# An antibody Fv series against a Fictibacillus SCP-2 protein

The starting design is an antibody Fv that sits on a largely helical face of an SCP-2 sterol transfer family protein from Fictibacillus and reaches onto the adjoining loops. All structures and binding effects here are computed rather than measured, and may be mistaken.

Target: MNWDQWVNDIQKTEFLRPLVGNEAAKVSTEGKTICFTFTNTITGKERSILLSGHDEELRLVCTGECTLSTLIKKGKLSFTGTYREQLKLDSLLYLARSEQSRPKEMV

Starting design: VH: QVQLVQSGAEVKKPGASVKVSCKAFGYDFETNPIHWVRQAPGQGLEWVGWILPFIGFTRYAQKFQGRVTMTRDTSISTAYMELSRLRSDDTAVYYCAREGDIIRHPYFDYWGQGTMVTVSS VL: DIQMTQSPSSVSASVGDRVTIACQASQSVGIRLNWYQQRPGKAPQLLIYKASTLQSGVPSRFSGSGSGTDFTLTINSLQPEDFATYYCQQTYSYPYTFGGGTKLEIK

In silico complex, binder last:
């Protein structure tokens, strides 16, 4: 999987805006970990949520083969956020894939 | 055991509105989209739209845009479809269906039993 | 809208027969093609998704094939419970359109 391309596609702030309110969202990768960093635009305070696992399981959720909830329930991915944050991220990944790629078969 | 249980049959006059409910059991209601599909008597299946219950995001077939509203109440695991300004060609069985877990390849793995809506003068 | 054309519109067959149902899309849908079975007076039930993947609990006598515009549902060794109407559905682009159905009747 081309992780640089995936990060660039997800980093687009417009598709994240409906779900993050007054927080700026940033996506980065380091090794087998995807980091979602949220910055409060008023206070500047940061928080992070980490999603970790083997490359294949990360690929499955990021390409839309499986939901994030399914792979976490099976113990295949590690997620440091709350259950509500897991649902939020699952929704973001759903919208990113369903709205950007579903109407056309893309590379 | 995933199950979707829909509200009972409705008889409406032209110009009225109908609201059909779909209660989910056996899974976390917020995790999967709910689609609505209708079937006129003796006819095939027609996709109406969907809702993502956690955030309430909706997408409707253009044919129904402006007449359909899909909502949900997550506290009782229930999705709703409301169709307004009814006409006789809206007579159909309305199904709710759950989208499976594979986002890239949507499919409807569990269906409600259907709700007959009859529009007659 | 992507138009889905099923053929034949009806077919008569005997228990034990092999039946093939065709579905053609007006433009490529990749493998985003599902098959449903609907018995009289009942809701549709998922048989096949991703063109060829059997849903859990579906008998192995059902199979799906194809990609792009041309798809086939095959029932090997027809059983009494298989007499129903079959629908294909594309999920490539909105609206998610269904084929017109193929009614499978006992001979």

Numbering is sequential along each chain and follows no antibody scheme. The heavy chain supplies most of the interface. In CDR-H1, D28 hydrogen-bonds to target Y83, E30 forms a salt bridge with target R84, and T31 rests on target L87. In CDR-H2, F54 lies across target R84, L87 and K88, L52 and F57 meet target L95, and R59 pairs with target E99. Heavy-chain P33, W50 and E99 surround target Y94, while R104 in CDR-H3 meets target G64. Light-chain R32 and Y96 contact target R102.

Each round is compared with the baseline, the best design up to that point.

## The heavy chain along the helical face

In round 1, with D to N at heavy-chain position 28, the binder is predicted to underperform the baseline. The mutation removes the charge from the group that hydrogen-bonds to target Y83, and an amide is generally a weaker acceptor than a carboxylate. That explanation is tentative, since the variant cannot be placed reliably on the target.

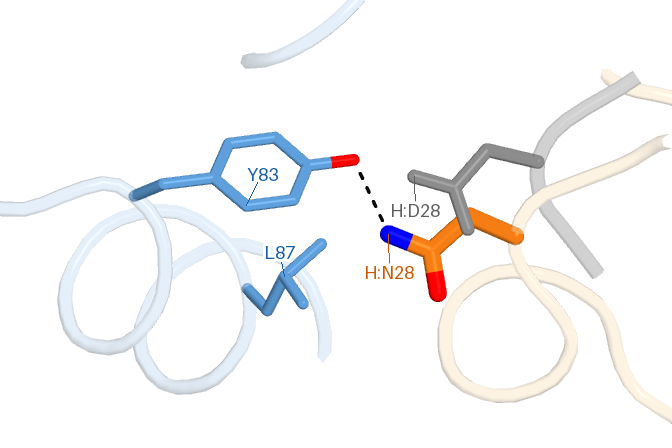
D to N at heavy-chain position 28 is shown near target Y83 and L87, with the old side chain gray, the new one orange and target residues blue. Each close-up shows one of several predicted models, with close polar atoms joined by dashes; the text goes by what most predictions agree on, which may be fewer bonds.

Round 2 combines P to I at heavy-chain position 33 with F to E at heavy-chain position 54, and the prediction is weaker binding. P33 originally rests against target Y94, and F54 against target R84, L87 and K88. No dependable pose emerges. A carboxylate may be a poor substitute for a ring over L87, but the effects of the two mutations cannot be separated.

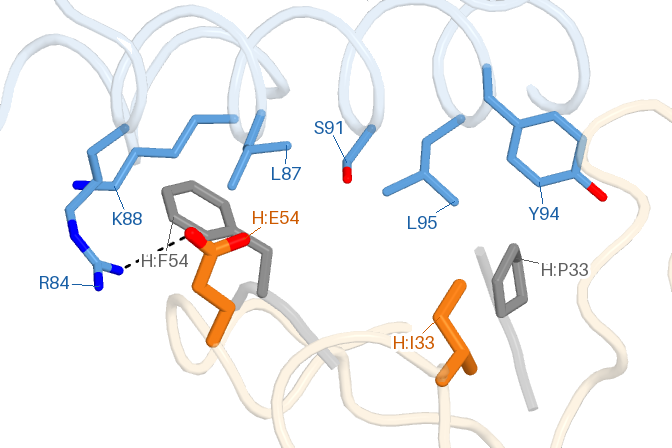
P to I at heavy-chain position 33 and F to E at position 54 are shown with target R84, L87, K88 and Y94.

In round 3, with F to R at heavy-chain position 54, predicted binding falls. The new contacts are uncertain, but arginine would bring positive charge close to target R84 and K88. Phenylalanine plausibly suits this patch because it can cover both target L87 and the aliphatic stems of those basic residues.

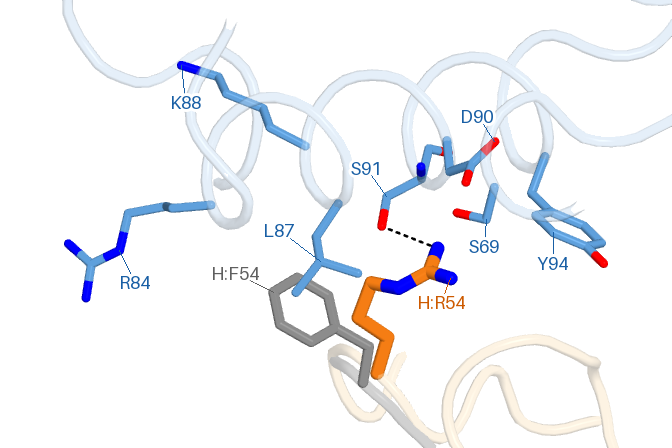
F to R at heavy-chain position 54 is shown with target R84, L87, K88 and S91.

In round 4, with E to D at heavy-chain position 99, the binder is expected to trail the baseline. The glutamate lies against target Y94 and hydrogen-bonds to it. Aspartate keeps the charge but is a methylene shorter, so it may fail to reach, although there is no trustworthy pose to confirm this.

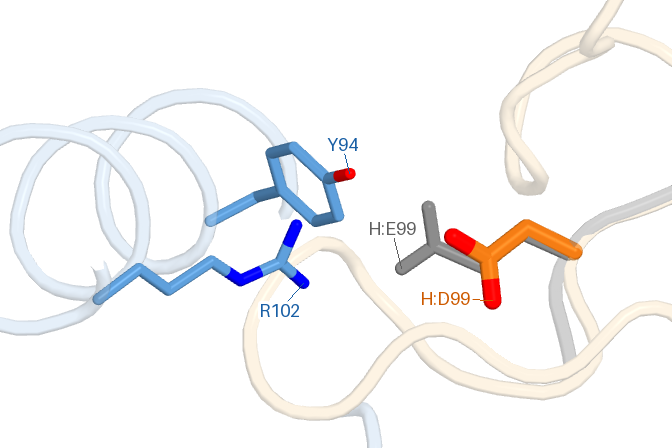
E to D at heavy-chain position 99 is overlaid on the earlier design's pose, with target Y94 and R102.

## The target loops and the edges of the site

Round 5 tests R to P at heavy-chain position 104, and the computed verdict is worse. R104 sits against target G64, and their backbones share a hydrogen bond. Proline lacks an amide hydrogen and restricts backbone geometry, either of which could disturb that pairing. The variant's placement is unresolved.

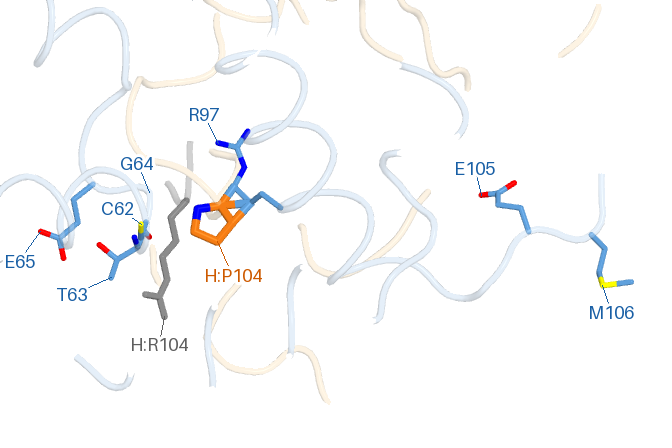
R to P at heavy-chain position 104 is shown with target T63, G64, E65 and R97.

In round 6, with F to H at heavy-chain position 57 and R to D at light-chain position 32, predicted binding rises. H57 keeps the contact that phenylalanine makes with target L95. Light-chain D32 forms a salt bridge with target R102, replacing a contact between like charges. Elsewhere, heavy-chain I103 now meets target R97, and the backbone of light-chain Y92 hydrogen-bonds to target R102. Charge reversal is an attractive explanation, but neither mutation is tested alone. Both enter the baseline.

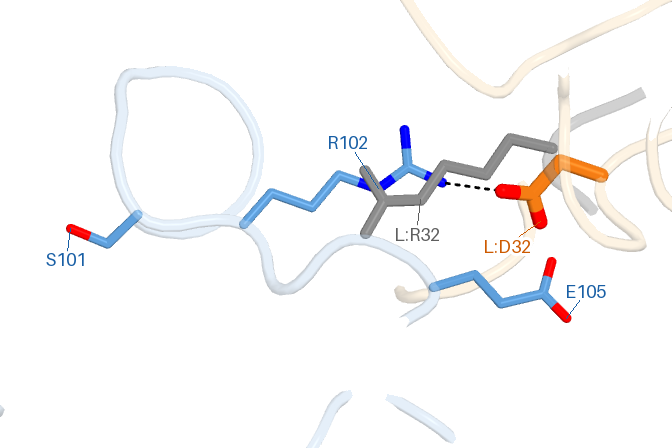
R to D at light-chain position 32 is shown with target S101, R102 and E105.

In round 7, with I to Y at heavy-chain position 102 and R to P at heavy-chain position 104, the binder is predicted to fall far short of the baseline. Beforehand, I102 touches target E65, and R104 makes backbone hydrogen bonds with target G64 and R102. The variant has no reliable pose. This proline is already unfavorable alone in round 5, and the tyrosine's share is unknown.

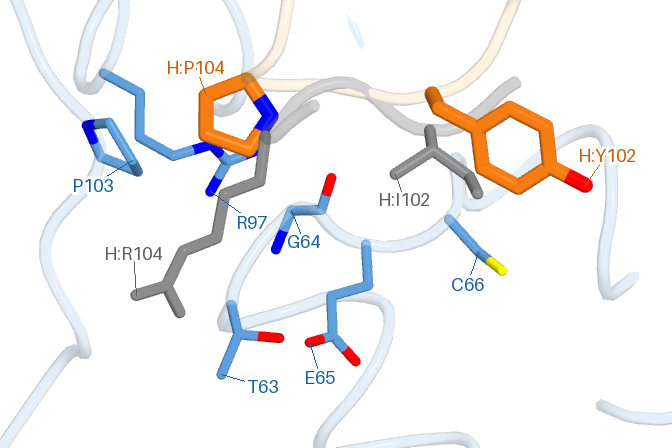
I to Y at heavy-chain position 102 and R to P at position 104 are shown with target G64, E65 and R97.

Round 8 pairs F to W at heavy-chain position 54 with R to W at heavy-chain position 104, and the prediction is much weaker binding. The original residues lie against the target L87 patch and target G64, respectively. A bulky indole could crowd either site, but with no credible pose and no separate tests, neither can be singled out.

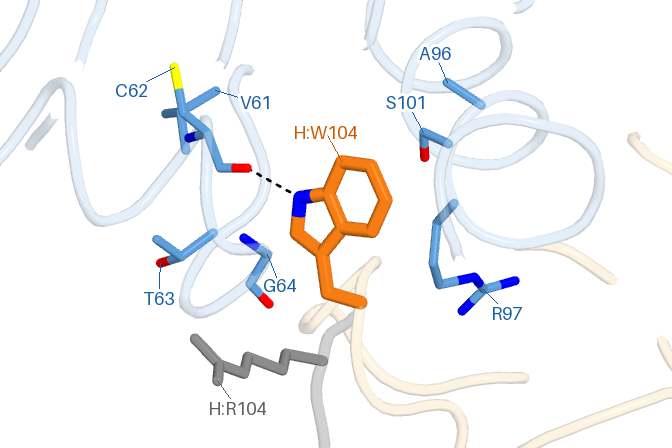
R to W at heavy-chain position 104 is shown with target T63, G64 and R97.

In round 9, with D to G at heavy-chain position 28, predicted binding stays about level, and the baseline keeps D28. Glycine gives up the hydrogen bond and packing with target Y83, and the bond from light-chain Y92 to target R102 also disappears. These contacts seem dispensable here, or are offset by something the contacts do not reveal.

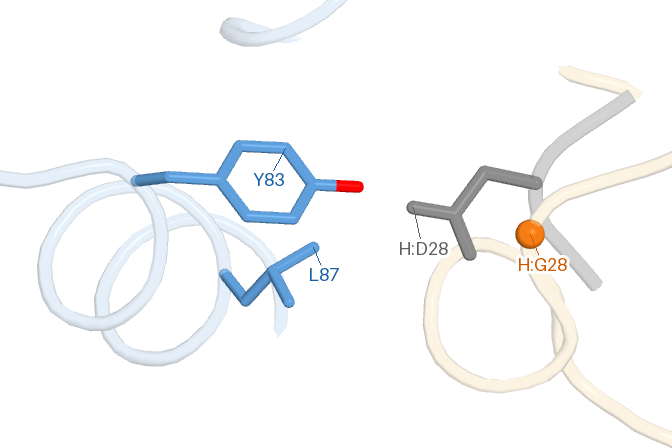
D to G at heavy-chain position 28 is shown with target Y83 and L87.

## The heavy-chain loops at target G64, Y83 and Y94

In round 10, with R to T at heavy-chain position 104, the binder is expected to underperform the baseline by a wide margin. Arginine's hydrogen bonds to target G64 and R102 run through its backbone, which threonine could in principle supply. Branching at the beta carbon may distort or crowd that backbone, though the modelled complex is too uncertain to tell.

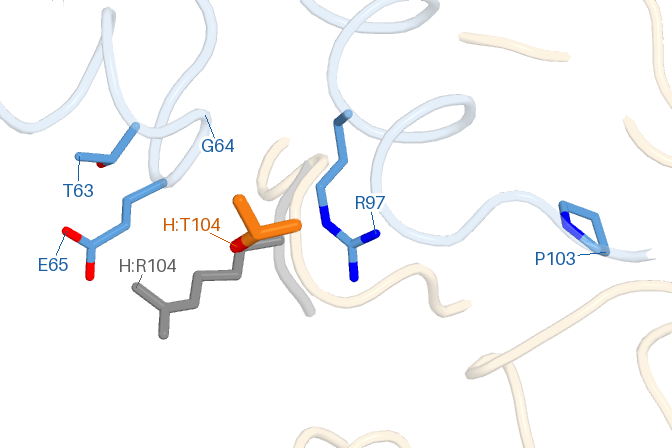
R to T at heavy-chain position 104 is shown with target T63, G64, E65 and R97.

Round 11 tests E to F at heavy-chain position 99, and the computed verdict is far worse. Phenylalanine cannot reproduce the glutamate's hydrogen bond to target Y94. Its pose is undetermined, but together with round 4 the result suggests that both polarity and reach matter.

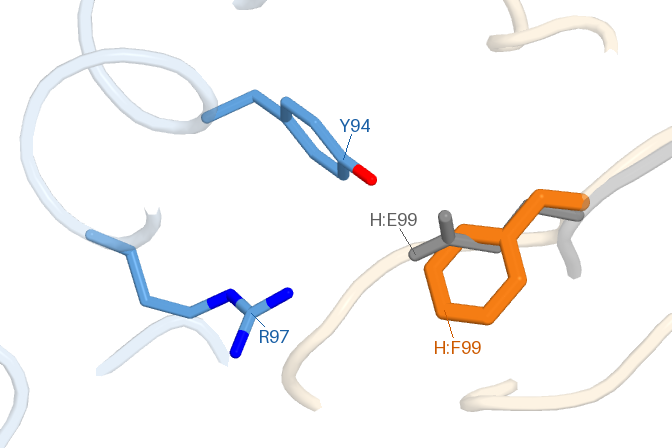
E to F at heavy-chain position 99 is overlaid on the earlier design's pose, with target Y94 and R97.

In round 12, with R to A at heavy-chain position 104, predicted binding rises. Alanine retains the packing and backbone hydrogen bond with target G64 while losing the bond to target R102. The position therefore seems to need a well-placed backbone more than a long side chain. Removing positive charge near target R97 and R102 may also help. A104 joins the baseline.

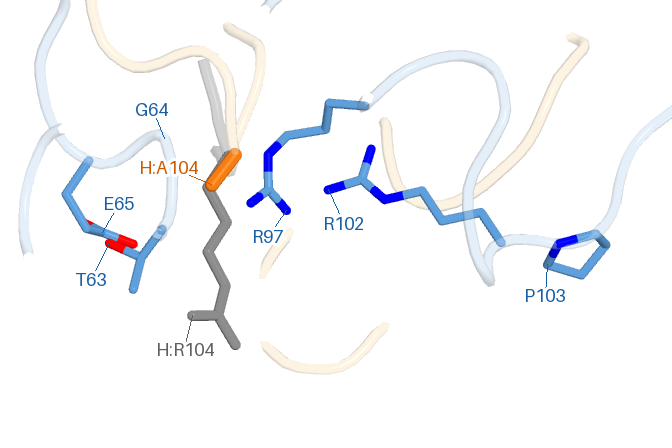
R to A at heavy-chain position 104 is shown with target G64, R97 and R102.

In round 13, with D to N at heavy-chain position 28 in this newer background, the binder is predicted to trail the baseline. Both residues hydrogen-bond to target Y83, so the contacts do not explain the decline. Because glycine is tolerated, loss of charge alone is also an insufficient explanation.

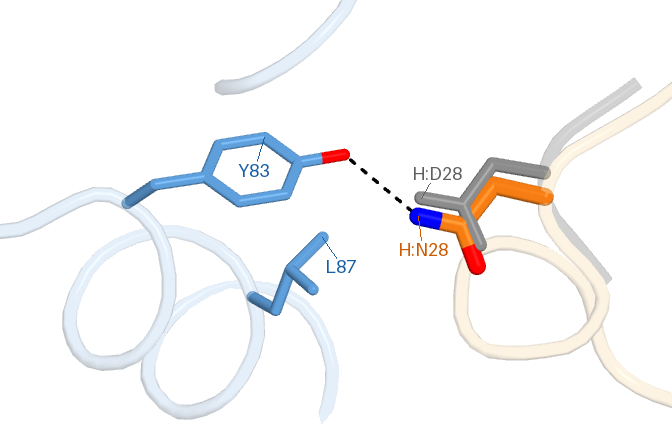
D to N at heavy-chain position 28 is shown beside target Y83 and L87.

Round 14 combines E to Y at heavy-chain position 99 with D to E at light-chain position 32, and the prediction is much weaker binding. In this baseline, heavy-chain E99 still bonds to target Y94, whereas light-chain D32 has no persistent target contact. The variant cannot be positioned with confidence. The phenylalanine result casts suspicion on a ring at position 99, but the light-chain mutation may contribute.

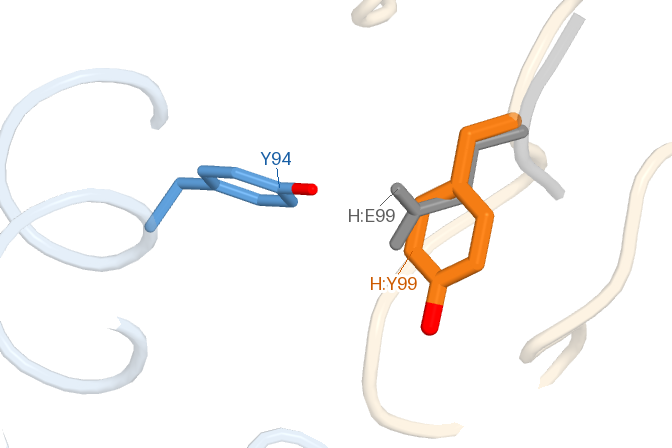
E to Y at heavy-chain position 99 is overlaid on the earlier design's pose, with target Y94.

In round 15, with I to P at heavy-chain position 103, predicted binding rises. Proline keeps isoleucine's packing against target G64, T67 and Y94, but loses the backbone hydrogen bond to G64 and the contact with target R97. Its ring may hold CDR-H3 in a shape suited to the site, outweighing those losses. P103 is carried forward.

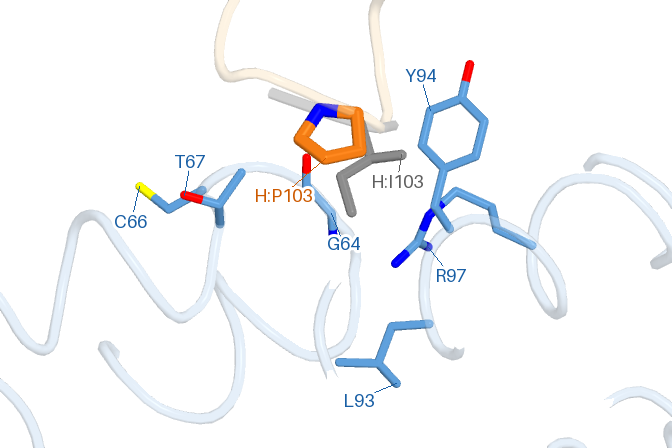
I to P at heavy-chain position 103 is shown with target G64, T67, Y94 and R97.

In round 16, with P to T at heavy-chain position 103, the binder is expected to underperform the baseline. Threonine stays against target Y94 and adds hydrogen bonds to target G64 and R97, but loses packing against G64 and T67. Heavy-chain D28 also gains packing with target Y83, and heavy-chain R59 a salt bridge with target E99. Proline's fit and rigidity apparently count for more than these added contacts.

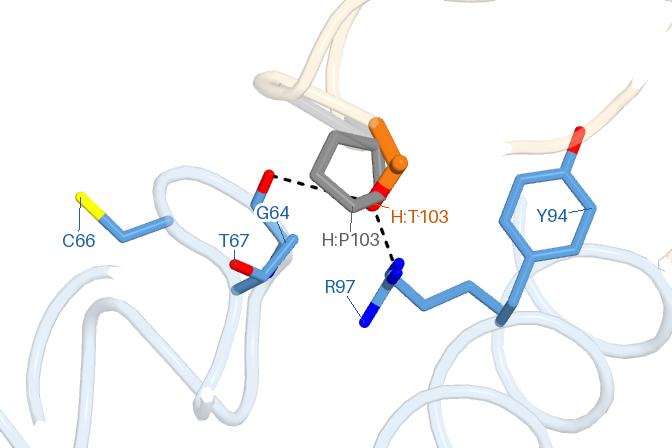
P to T at heavy-chain position 103 is shown with target G64, T67, Y94 and R97.

## The whole interface

The best design comes from round 15 and carries heavy-chain H57, P103 and A104 with light-chain D32. It is predicted to bind far better than the starting design, and its interface is modelled with confidence.

Final design: VH: QVQLVQSGAEVKKPGASVKVSCKAFGYDFETNPIHWVRQAPGQGLEWVGWILPFIGHTRYAQKFQGRVTMTRDTSISTAYMELSRLRSDDTAVYYCAREGDIPAHPYFDYWGQGTMVTVSS VL: DIQMTQSPSSVSASVGDRVTIACQASQSVGIDLNWYQQRPGKAPQLLIYKASTLQSGVPSRFSGSGSGTDFTLTINSLQPEDFATYYCQQTYSYPYTFGGGTKLEIK

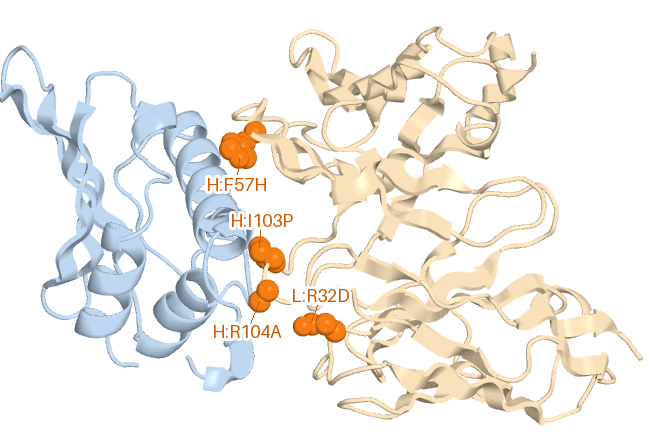
The final complex is shown with the target pale blue, the binder pale orange and the side chains that differ from the start as orange spheres.

On the helical face, the predictions favor glutamate at heavy-chain position 99 to hydrogen-bond with target Y94, and phenylalanine at heavy-chain position 54 to cover target R84, L87 and K88. At the target G64 loop, they favor a rigid proline at heavy-chain position 103, followed by a small alanine whose backbone pairs with G64. Aspartate at light-chain position 32, facing target R102, and histidine at heavy-chain position 57, on target L95, are supported only as a pair.

In the heavy chain, the predictions argue against a shorter or aromatic residue at 99, arginine at 54, threonine in place of proline at 103, and proline or threonine at 104. Position 28 accepts aspartate or glycine but disfavors asparagine. For this target, loop shape and side-chain fit appear to be better guides than added hydrogen bonds.